Substitutions in a minibinder against a sigma-70 family RNA polymerase sigma factor

The target is a sigma-70 family RNA polymerase sigma factor from Spirosomataceae.

Target sequence: MEYTVLSDAALVKLLQTGDDEAFQAIYRKYWQPLFRVARKKLYSQENAEELIQDLFVDLWERRETIQIDELEKYLFGAVKYKILNHIKALLIRQKYENFKNTGLTDYDCETEDFLAYEDLSKAIELGIAHLPDKTRQIFRLNRMENQSVRQISASLCIPERTVEYHITQSLRTLRFHLKEYVGVV

Starting binder sequence: MKKKEKKREKISKILEIVFDIFKAEFKYLQNDDPTEEDFKKFLKKLQELIKELAQVIKELKKE

Here is the predicted structure of the unmutated complex.
């Protein structure tokens, strides 16, 4: 079977059946562009290589459970997520020892503070996941991609009042979930 | 009554800090060719925001 001529959708379907050749085809197609993104953001060839290896190990191990609509978007989203997590981990005092030659001594944070942040971030992510689909879409554009109400209104072809409504509802929902989180902790 | 208002203000402050973290992350990822100084500035910004966030959470727990 000539895997190099298969569409991404076909490769994903084969990957999910445990097809090693489909996995290798995906790896060959995407590892270099993903590596270039990671290398530029991490300032470490070794860390970028490890990150890309981890990404593809995760893809293989979770192949049956991951929902992949568009493979390229999934892979580049995954690499960005891993890049951010790697950079945040540099702030943990234990991981700091690997980067002390970079002049990061003033930038580490206490493990307790980082753990509090991680715990809160999980609660926020759960609250975001509970938003209705349209509300979540608009919230991500506004708060994670820094788009204005006007920009979102133009790109989604909906009134500014509707965008404002969804943002307000998202904040109301997140404040409610945060109150519950604080009360438990 | 004033205690409940201060608690609501701190919860709103937590959300502001989380959104500032999202903004800083987005700005760094959008930079196609970050310098070492850009990387250091991003790490410092994250550290400051995470430390501030942890402090507000601690204050809420003591209330």
């Amino acid at each position: 079977m000539e895997y190099t001529v298969l569409s991404d959708a076909a490769l994903v379907k084969l990957l999910q059946t445990g097809d090693d050749e489909a996995f290798q085809a995906i790896y060959r197609k995407y590892w270099q562009p993903l590596f270039r993104v990671a290398r530029k953001k991490l300032y470490s060839q070794e860390n970028a290589e490890e990150l890309i290896q981890d990404l593809f190990v995760d893809l293989w191990e979770r192949r049956e459970t991951i929902q992949i609509d568009e493979l390229e978007k999934y892979l580049f989203g995954a690499v960005k997520y891993k890049i951010l997590n790697h950079i945040k981990a540099l702030l943990i005092r234990q991981k700091y020892e690997n980067f002390k030659n970079t002049g990061l001594t003033d930038y580490d944070c206490e493990t307790e503070d980082f753990l509090a942040y991680e715990d809160l971030s999980k609660a926020i992510e759960l609250g975001i996941a509970h938003l209705p689909d349209k509300t979540r879409q608009i919230f991500r554009l506004n708060r994670m991609e820094n788009q204005s109400v006007r920009q979102i209104s133009a790109s989604l072809c909906i009134p500014e009042r509707t965008v404002e409504y969804h943002i307000t509802q998202s904040l109301r929902t997140l404040r409610f979930h945060l109150k519950e989180y604080v009360g438990v902790v | 009554m004033k205690k409940k208002e201060k608690k609501r203000e701190k919860i709103s402050k937590i959300l502001e800090i989380v959104f500032d973290i999202f903004k800083a992350e987005f700005k760094y990822l959008q930079n196609d060719d970050p310098t070492e100084e850009d990387f250091k500035k991003f790490l410092k910004k994250l550290q400051e925001l995470i430390k501030e966030l942890a402090q507000v959470i601690k204050e809420l727990k003591k209330e």

All structures and outcomes described here are computed predictions, and none has been measured.

1. Problem: Binder L46 grazes target I87, K88 and L91, while binder Q47 rests on target Y107, D108 and C109 and hydrogen-bonds to the D108 backbone. How does L46F+Q47K compare with the starting design, our reference? Solution: Predicted affinity holds about level, so the reference stays. F46 lies against target K88, L91, F114 and Y117, but K47 has no lasting contact. The added aromatic packing may offset the lost hydrogen bond.

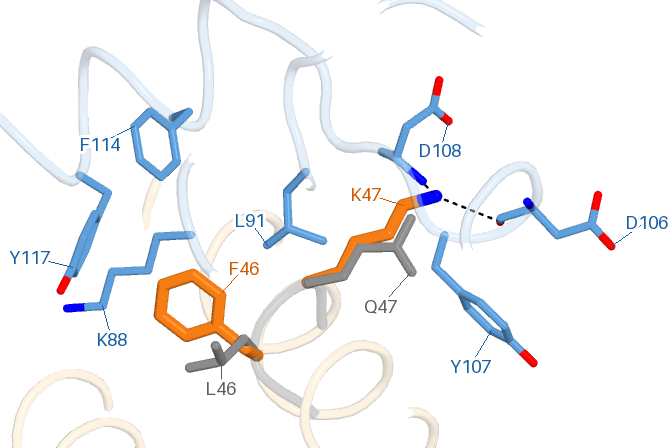
L46F+Q47K near target K88, L91, Y107, D108, F114 and Y117, with old side chains gray, new ones orange and target residues blue. The close-ups each come from a single predicted structure, whose polar contacts are dashed; the description keeps to bonds found in a majority of the models.

2. Problem: In the binder's first helix, I11 meets target L178 and K179, and I14 meets target L120 and L178. What follows from I11V+I14T? Solution: Predicted affinity falls sharply, and the candidate is dropped. It cannot be placed reliably on the target. Both side chains shrink and one becomes polar, which probably weakens packing against the target leucines.

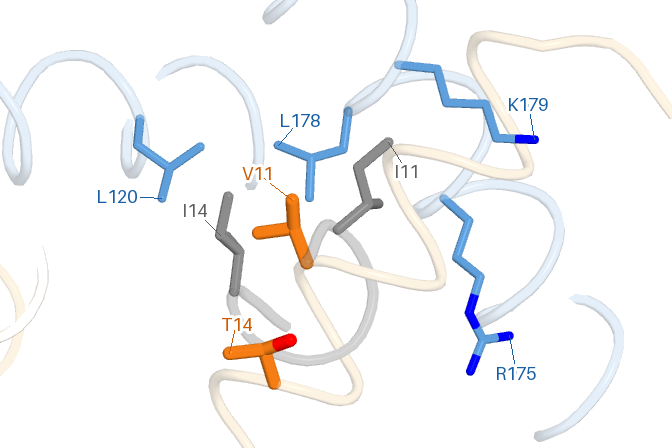
I11V+I14T overlaid on the reference pose, beside target L120, L178 and K179.

3. Problem: Binder F26 covers target M144 and E145, and I50, in the binder's second helix, touches target F114 and Y117. What does F26T+I50P do? Solution: The pair is predicted to be deleterious and is not kept. T26 retains only target M144, while P50 still reaches both aromatic rings. Losing the phenyl ring could be responsible, as could placing proline within a helix.

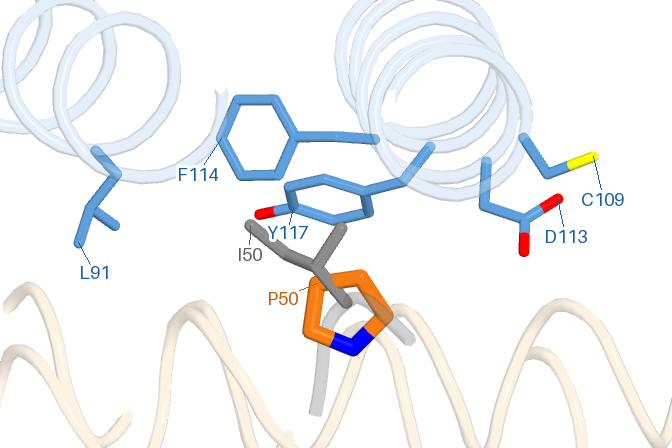
I50P beside target C109, D113, F114 and Y117.

4. Problem: In the binder's second helix, F39 sits against target Y43, I87 and L90, and K58 forms a salt bridge with target D113. How does F39M+K58R fare? Solution: Predicted affinity rises, and this candidate becomes the reference. M39 keeps only target Y43, and R58 preserves the salt bridge. Binder L43 gains target Y107, and binder I50 gains target D113. Flexible methionine may let the helix settle, or arginine may pair better with the carboxylate, but their effects cannot be separated.

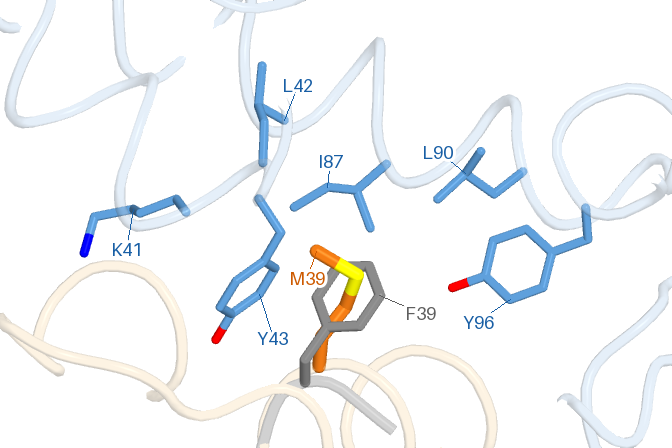
F39M beside target Y43, I87 and L90.

5. Problem: Binder F19 nestles among target F139, R143 and L171, and binder I21 leans on target Y117. What happens with F19Y+I21T? Solution: The candidate is predicted to be strongly deleterious and is set aside. No dependable binding arrangement emerges. Each substitution brings a hydroxyl into a largely nonpolar contact, where shedding water is likely to be costly.

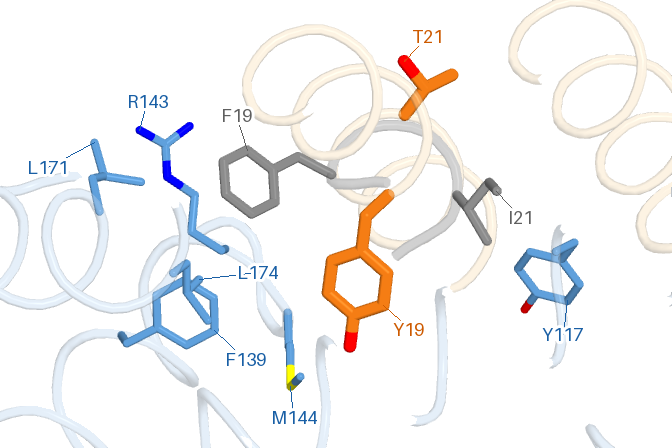
F19Y+I21T overlaid on the reference pose, near target Y117, F139, R143 and L171.

6. Problem: Binder F19 contacts target F139, R143 and L171, and binder F22, a turn away, contacts target R143 and M144. What is the effect of F19Y+F22V? Solution: Predicted affinity falls, leaving the reference in place. Y19 holds only target R143, and V22 only target M144. Tyrosine's loss of both hydrophobic partners suggests that this site prefers phenylalanine, although the smaller valine may also contribute.

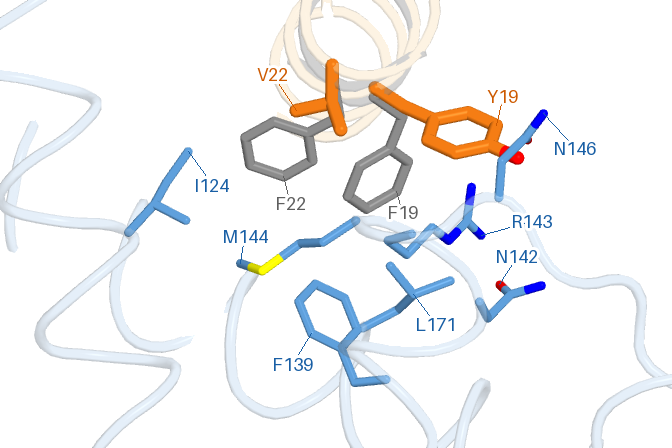
F19Y+F22V near target F139, R143, M144 and L171.

7. Problem: Near the binder's C terminus, R58 pairs with target D113 and K61 brushes target Y181. What does R58H+K61I bring? Solution: This pair is predicted to be deleterious and is discarded. H58 only skims target E112 and D113, and I61 finds no stable partner. Histidine is shorter than arginine and mostly uncharged, so the missing salt bridge is a plausible cause.

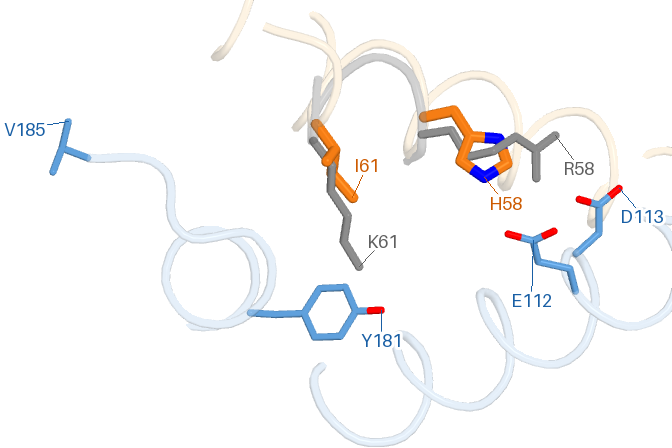
R58H+K61I with target E112, D113, Y181 and V185.

8. Problem: Binder F42 lies on target L84 and I87, and binder A54 on target D113. How does F42M+A54G compare? Solution: It is predicted to be neutral and is not carried forward. M42 keeps target I87, while G54 hardly reaches target D113. Binder V18 and F22 pick up target I124, which may compensate for the thinner packing.

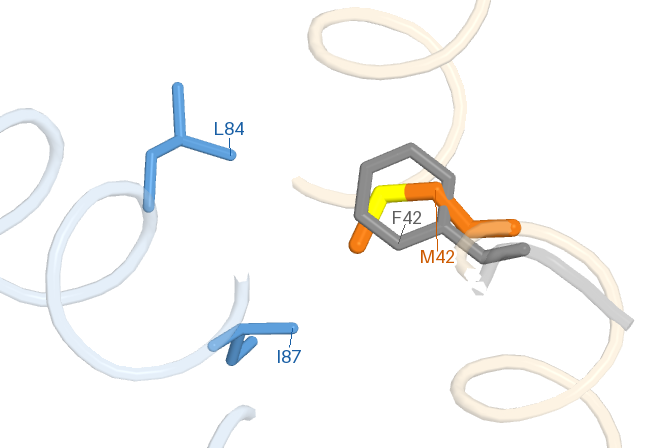
F42M beside target L84 and I87.

9. Problem: Binder K7 has no regular target partner, and D32, in the binder's loop, lightly touches target K40 and K41. What comes of K7R+D32G? Solution: The reference stands, because predicted affinity falls. R7 just reaches target V182, and G32 still grazes both lysines, so these contacts explain little. Glycine may loosen the loop, and it removes a negative charge near two positive ones.

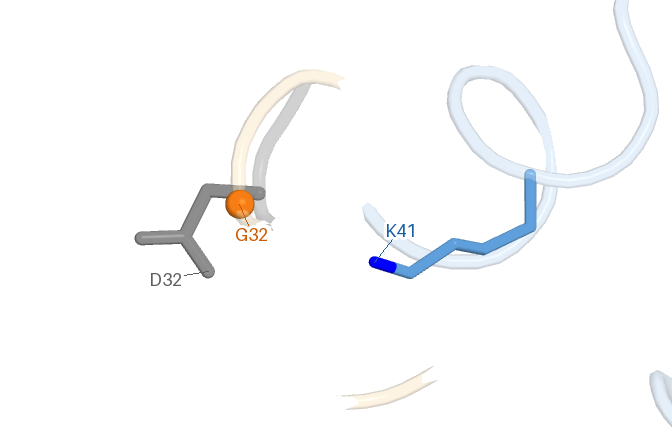
D32G beside target K41.

10. Problem: Binder I11 touches target R175, L178 and K179, while binder I14 lies against target L120 and L178. What does I11V+I14E do? Solution: There is a large fall in predicted affinity, and neither substitution is kept. The complex is too uncertain for contacts to be read. Glutamate would put a charge against two leucines, a likely penalty on top of any packing lost with valine.

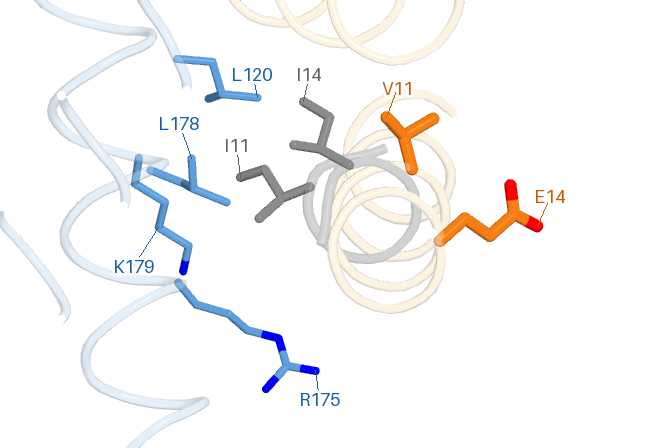
I11V+I14E overlaid on the reference pose, near target L120, R175, L178 and K179.

11. Problem: Binder L15 rests against target R175 and L178, and binder K23 is in faint contact with target N146. How does L15I+K23M turn out? Solution: The combination is predicted to be deleterious and is left behind. I15 adds target L174 and M23 settles on target N146, while binder F19 trades target L171 for I124 and I128. The contacts give no clear reason, though beta-branched isoleucine may alter how the helix seats.

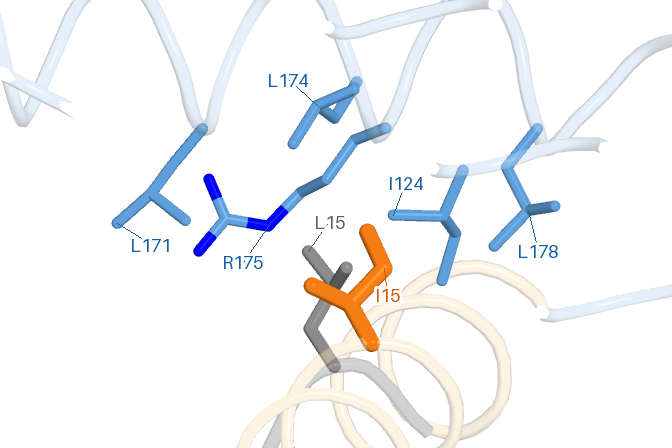
L15I among target I124, L171, L174, R175 and L178.

12. Problem: Binder I11 meets target R175, L178 and K179, and its neighbor S12 skims target R175. What follows from I11M+S12K? Solution: Predicted affinity is essentially unchanged, and the reference is retained. M11 keeps target L178 and K179, while K12 makes no persistent contact. Methionine appears to supply enough nonpolar surface to stand in for isoleucine.

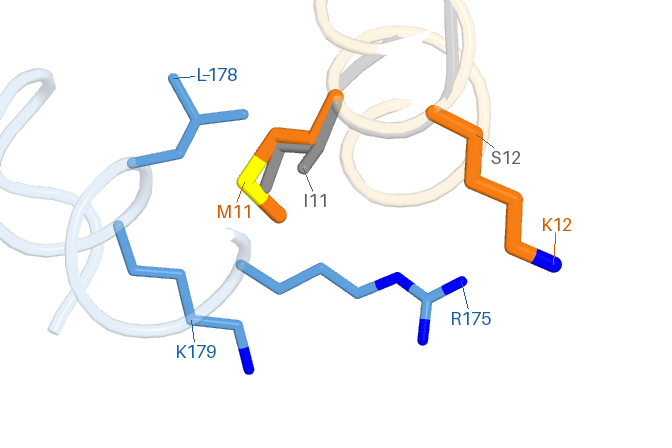
I11M+S12K beside target R175, L178 and K179.

13. Problem: Binder I14 contacts target L120 and L178, and binder F26 contacts target M144 and E145. What is the result of I14L+F26H? Solution: The pair is predicted to be neutral and is not adopted. L14 keeps target L120, while H26 holds both partners and hydrogen-bonds to the backbone of target M144. Preserving a hydrophobic side chain at one position and a flat ring at the other probably explains the tolerance.

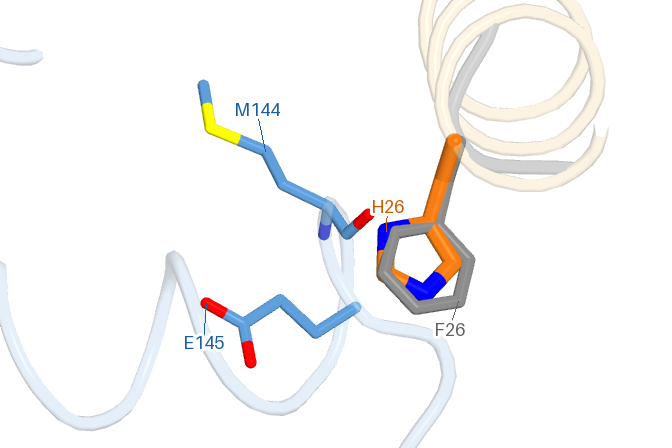
F26H beside target M144 and E145.

14. Problem: Binder F26 lies over target M144 and E145. Binder L29, ending the first helix, touches target K80 and L84 and makes a backbone hydrogen bond to target K41. How does F26H+L29M fare? Solution: Predicted affinity stays about the same, so the reference does not change. H26 hydrogen-bonds to the backbones of both partners, and M29 adds packing against target K41 and I83. These gains may be balanced by the cost of taking histidine out of water.

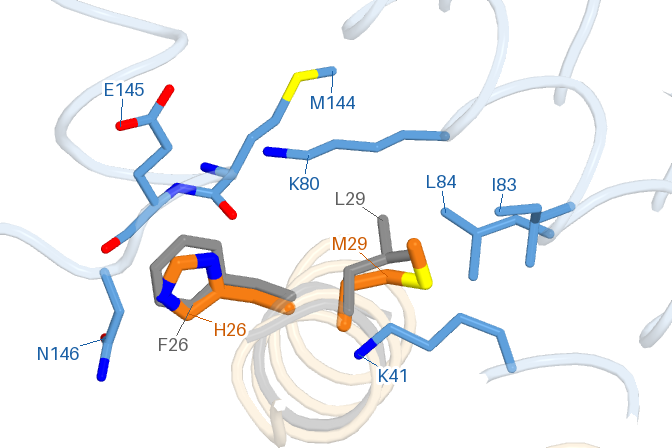
F26H+L29M near target K41, K80, I83, L84, M144 and E145.

15. Problem: Binder D32 brushes target K40 and K41, while binder I50 sits among target C109, D113, F114 and Y117. What happens with D32Y+I50M? Solution: Predicted affinity falls steeply, and the candidate is rejected. Y32 scarcely meets target K41, and M50 keeps only the two aromatics. Target Y43 loses its hydrogen bonds with the backbone of binder P34 and T35, along with its contact with binder M39. A disturbed loop is a likely explanation, though either substitution could contribute.

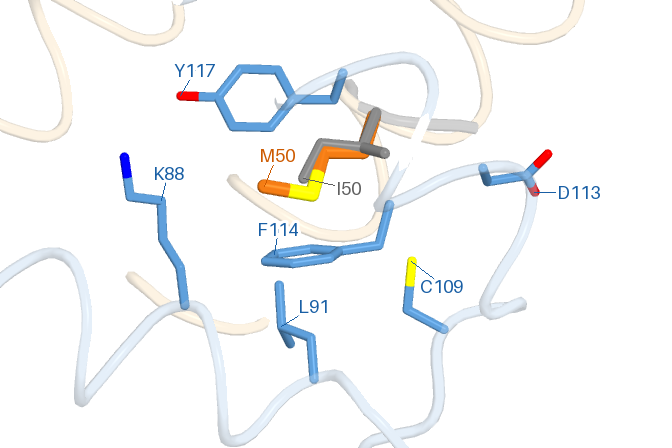
I50M among target C109, D113, F114 and Y117.

16. Problem: Binder L29 meets target K80 and L84, with its backbone hydrogen-bonded to target K41, and binder I57 meets target A116 and L120. What does L29M+I57N do? Solution: It is predicted to be beneficial and becomes the reference. M29 keeps those contacts and adds packing against target K41 and I83, while N57 retains target L120. Binder L15 gains target I124 and L174, and binder V18 gains target I124. Methionine's reach may help, but L29M is neutral alongside F26H, so I57N or the combination may matter.

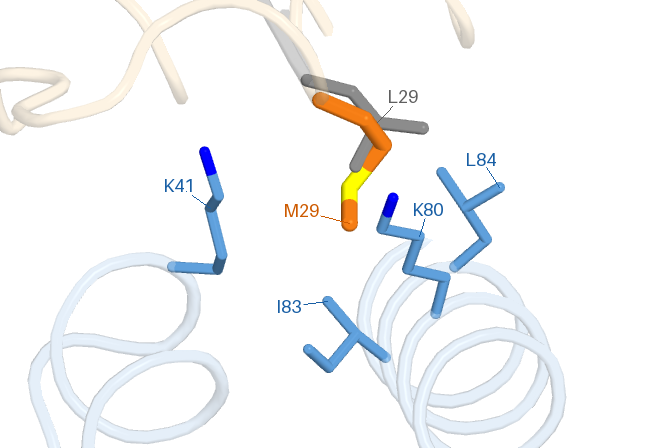
L29M beside target K41, K80, I83 and L84.

17. Problem: Binder I11 rests on target L178 and K179, and binder A54 on target D113. How does I11V+A54V compare? Solution: Predicted affinity falls, so the pair is dropped. Both valines keep those partners and V11 adds target V184, but binder Q47 loses its packing and hydrogen bond with target D108. Extra bulk at position 54 may shift the second helix. However, all the I11V candidates fare poorly, so that substitution may share the blame.

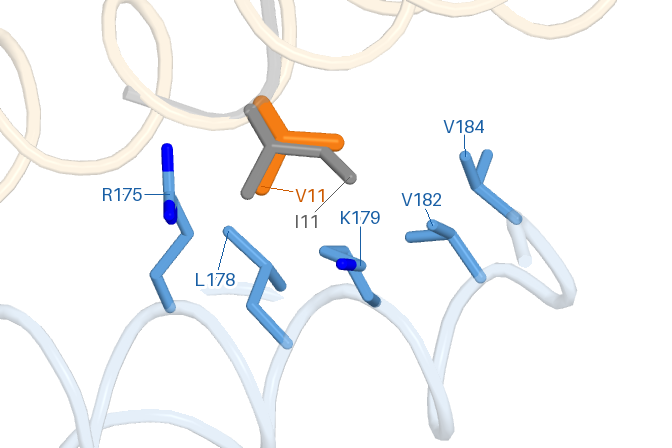
I11V near target L178, K179, V182 and V184.

18. Problem: Binder K6 has no consistent target contact, while binder K23 touches target R143, M144 and N146, close to the positive charge of R143. What is the effect of K6R+K23R? Solution: The candidate is predicted to be neutral, and the reference stays. R6 remains unengaged. R23 adds a hydrogen bond to the backbone of target R143, but the like charges remain close and binder F26 loses target M144, which may cancel the gain.

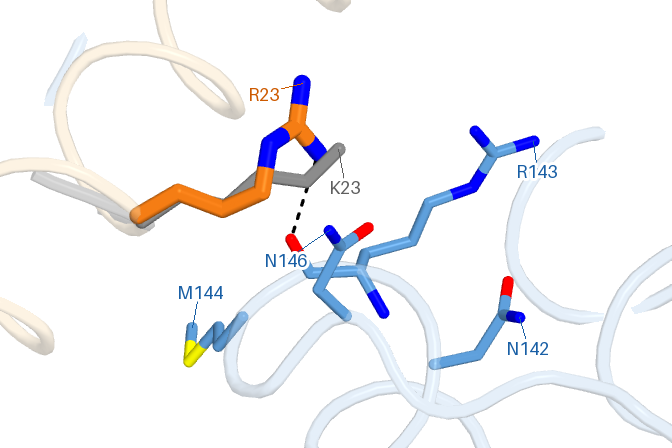
K23R beside target N142, R143, M144 and N146.

The best design overall is candidate 16, which carries F39M+K58R from candidate 4 together with L29M+I57N. Its interface is modelled with confidence, and its predicted affinity exceeds that of the starting design.

Final binder sequence: MKKKEKKREKISKILEIVFDIFKAEFKYMQNDDPTEEDMKKFLKKLQELIKELAQVNRELKKE

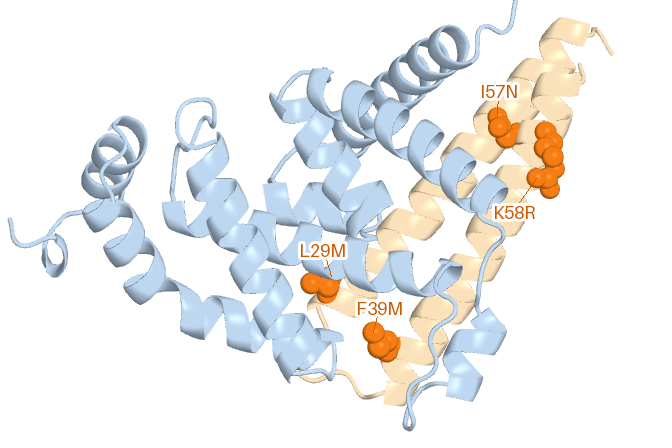
The whole final complex, with the target pale blue, the binder pale orange and the side chains from L29M+F39M+I57N+K58R as orange spheres.

What does this target want from a binder? Because the substitutions come in pairs, preferences at single positions are inferences. The predictions chiefly favor a hydrophobic face on the binder's first helix: I11, I14 and L15 against the target surface around L120, L174 and L178, I21 against target Y117, and phenylalanines at 19 and 22 toward target F139, L171 and M144. Methionine appears tolerated at binder position 11, leucine at 14 and histidine at 26.

Further along, the predictions favor a binder loop whose backbone hydrogen-bonds to target K41 and Y43, flanked in the best design by methionines at 29 and 39. On the second helix, they favor keeping I50 against target F114 and Y117, a small residue at 54, and a long, positive side chain at 58 for target D113. Binder position 57 can accept polar asparagine.

The predictions weigh most heavily against pairs that put polar or charged side chains at binder positions 14 or 21, or that detach the loop from target Y43. They also disfavor candidates with tyrosine at 19, valine at 11, proline in the second helix, a replacement for D32 or no salt bridge at 58. Extra contacts alone do not reliably raise predicted affinity.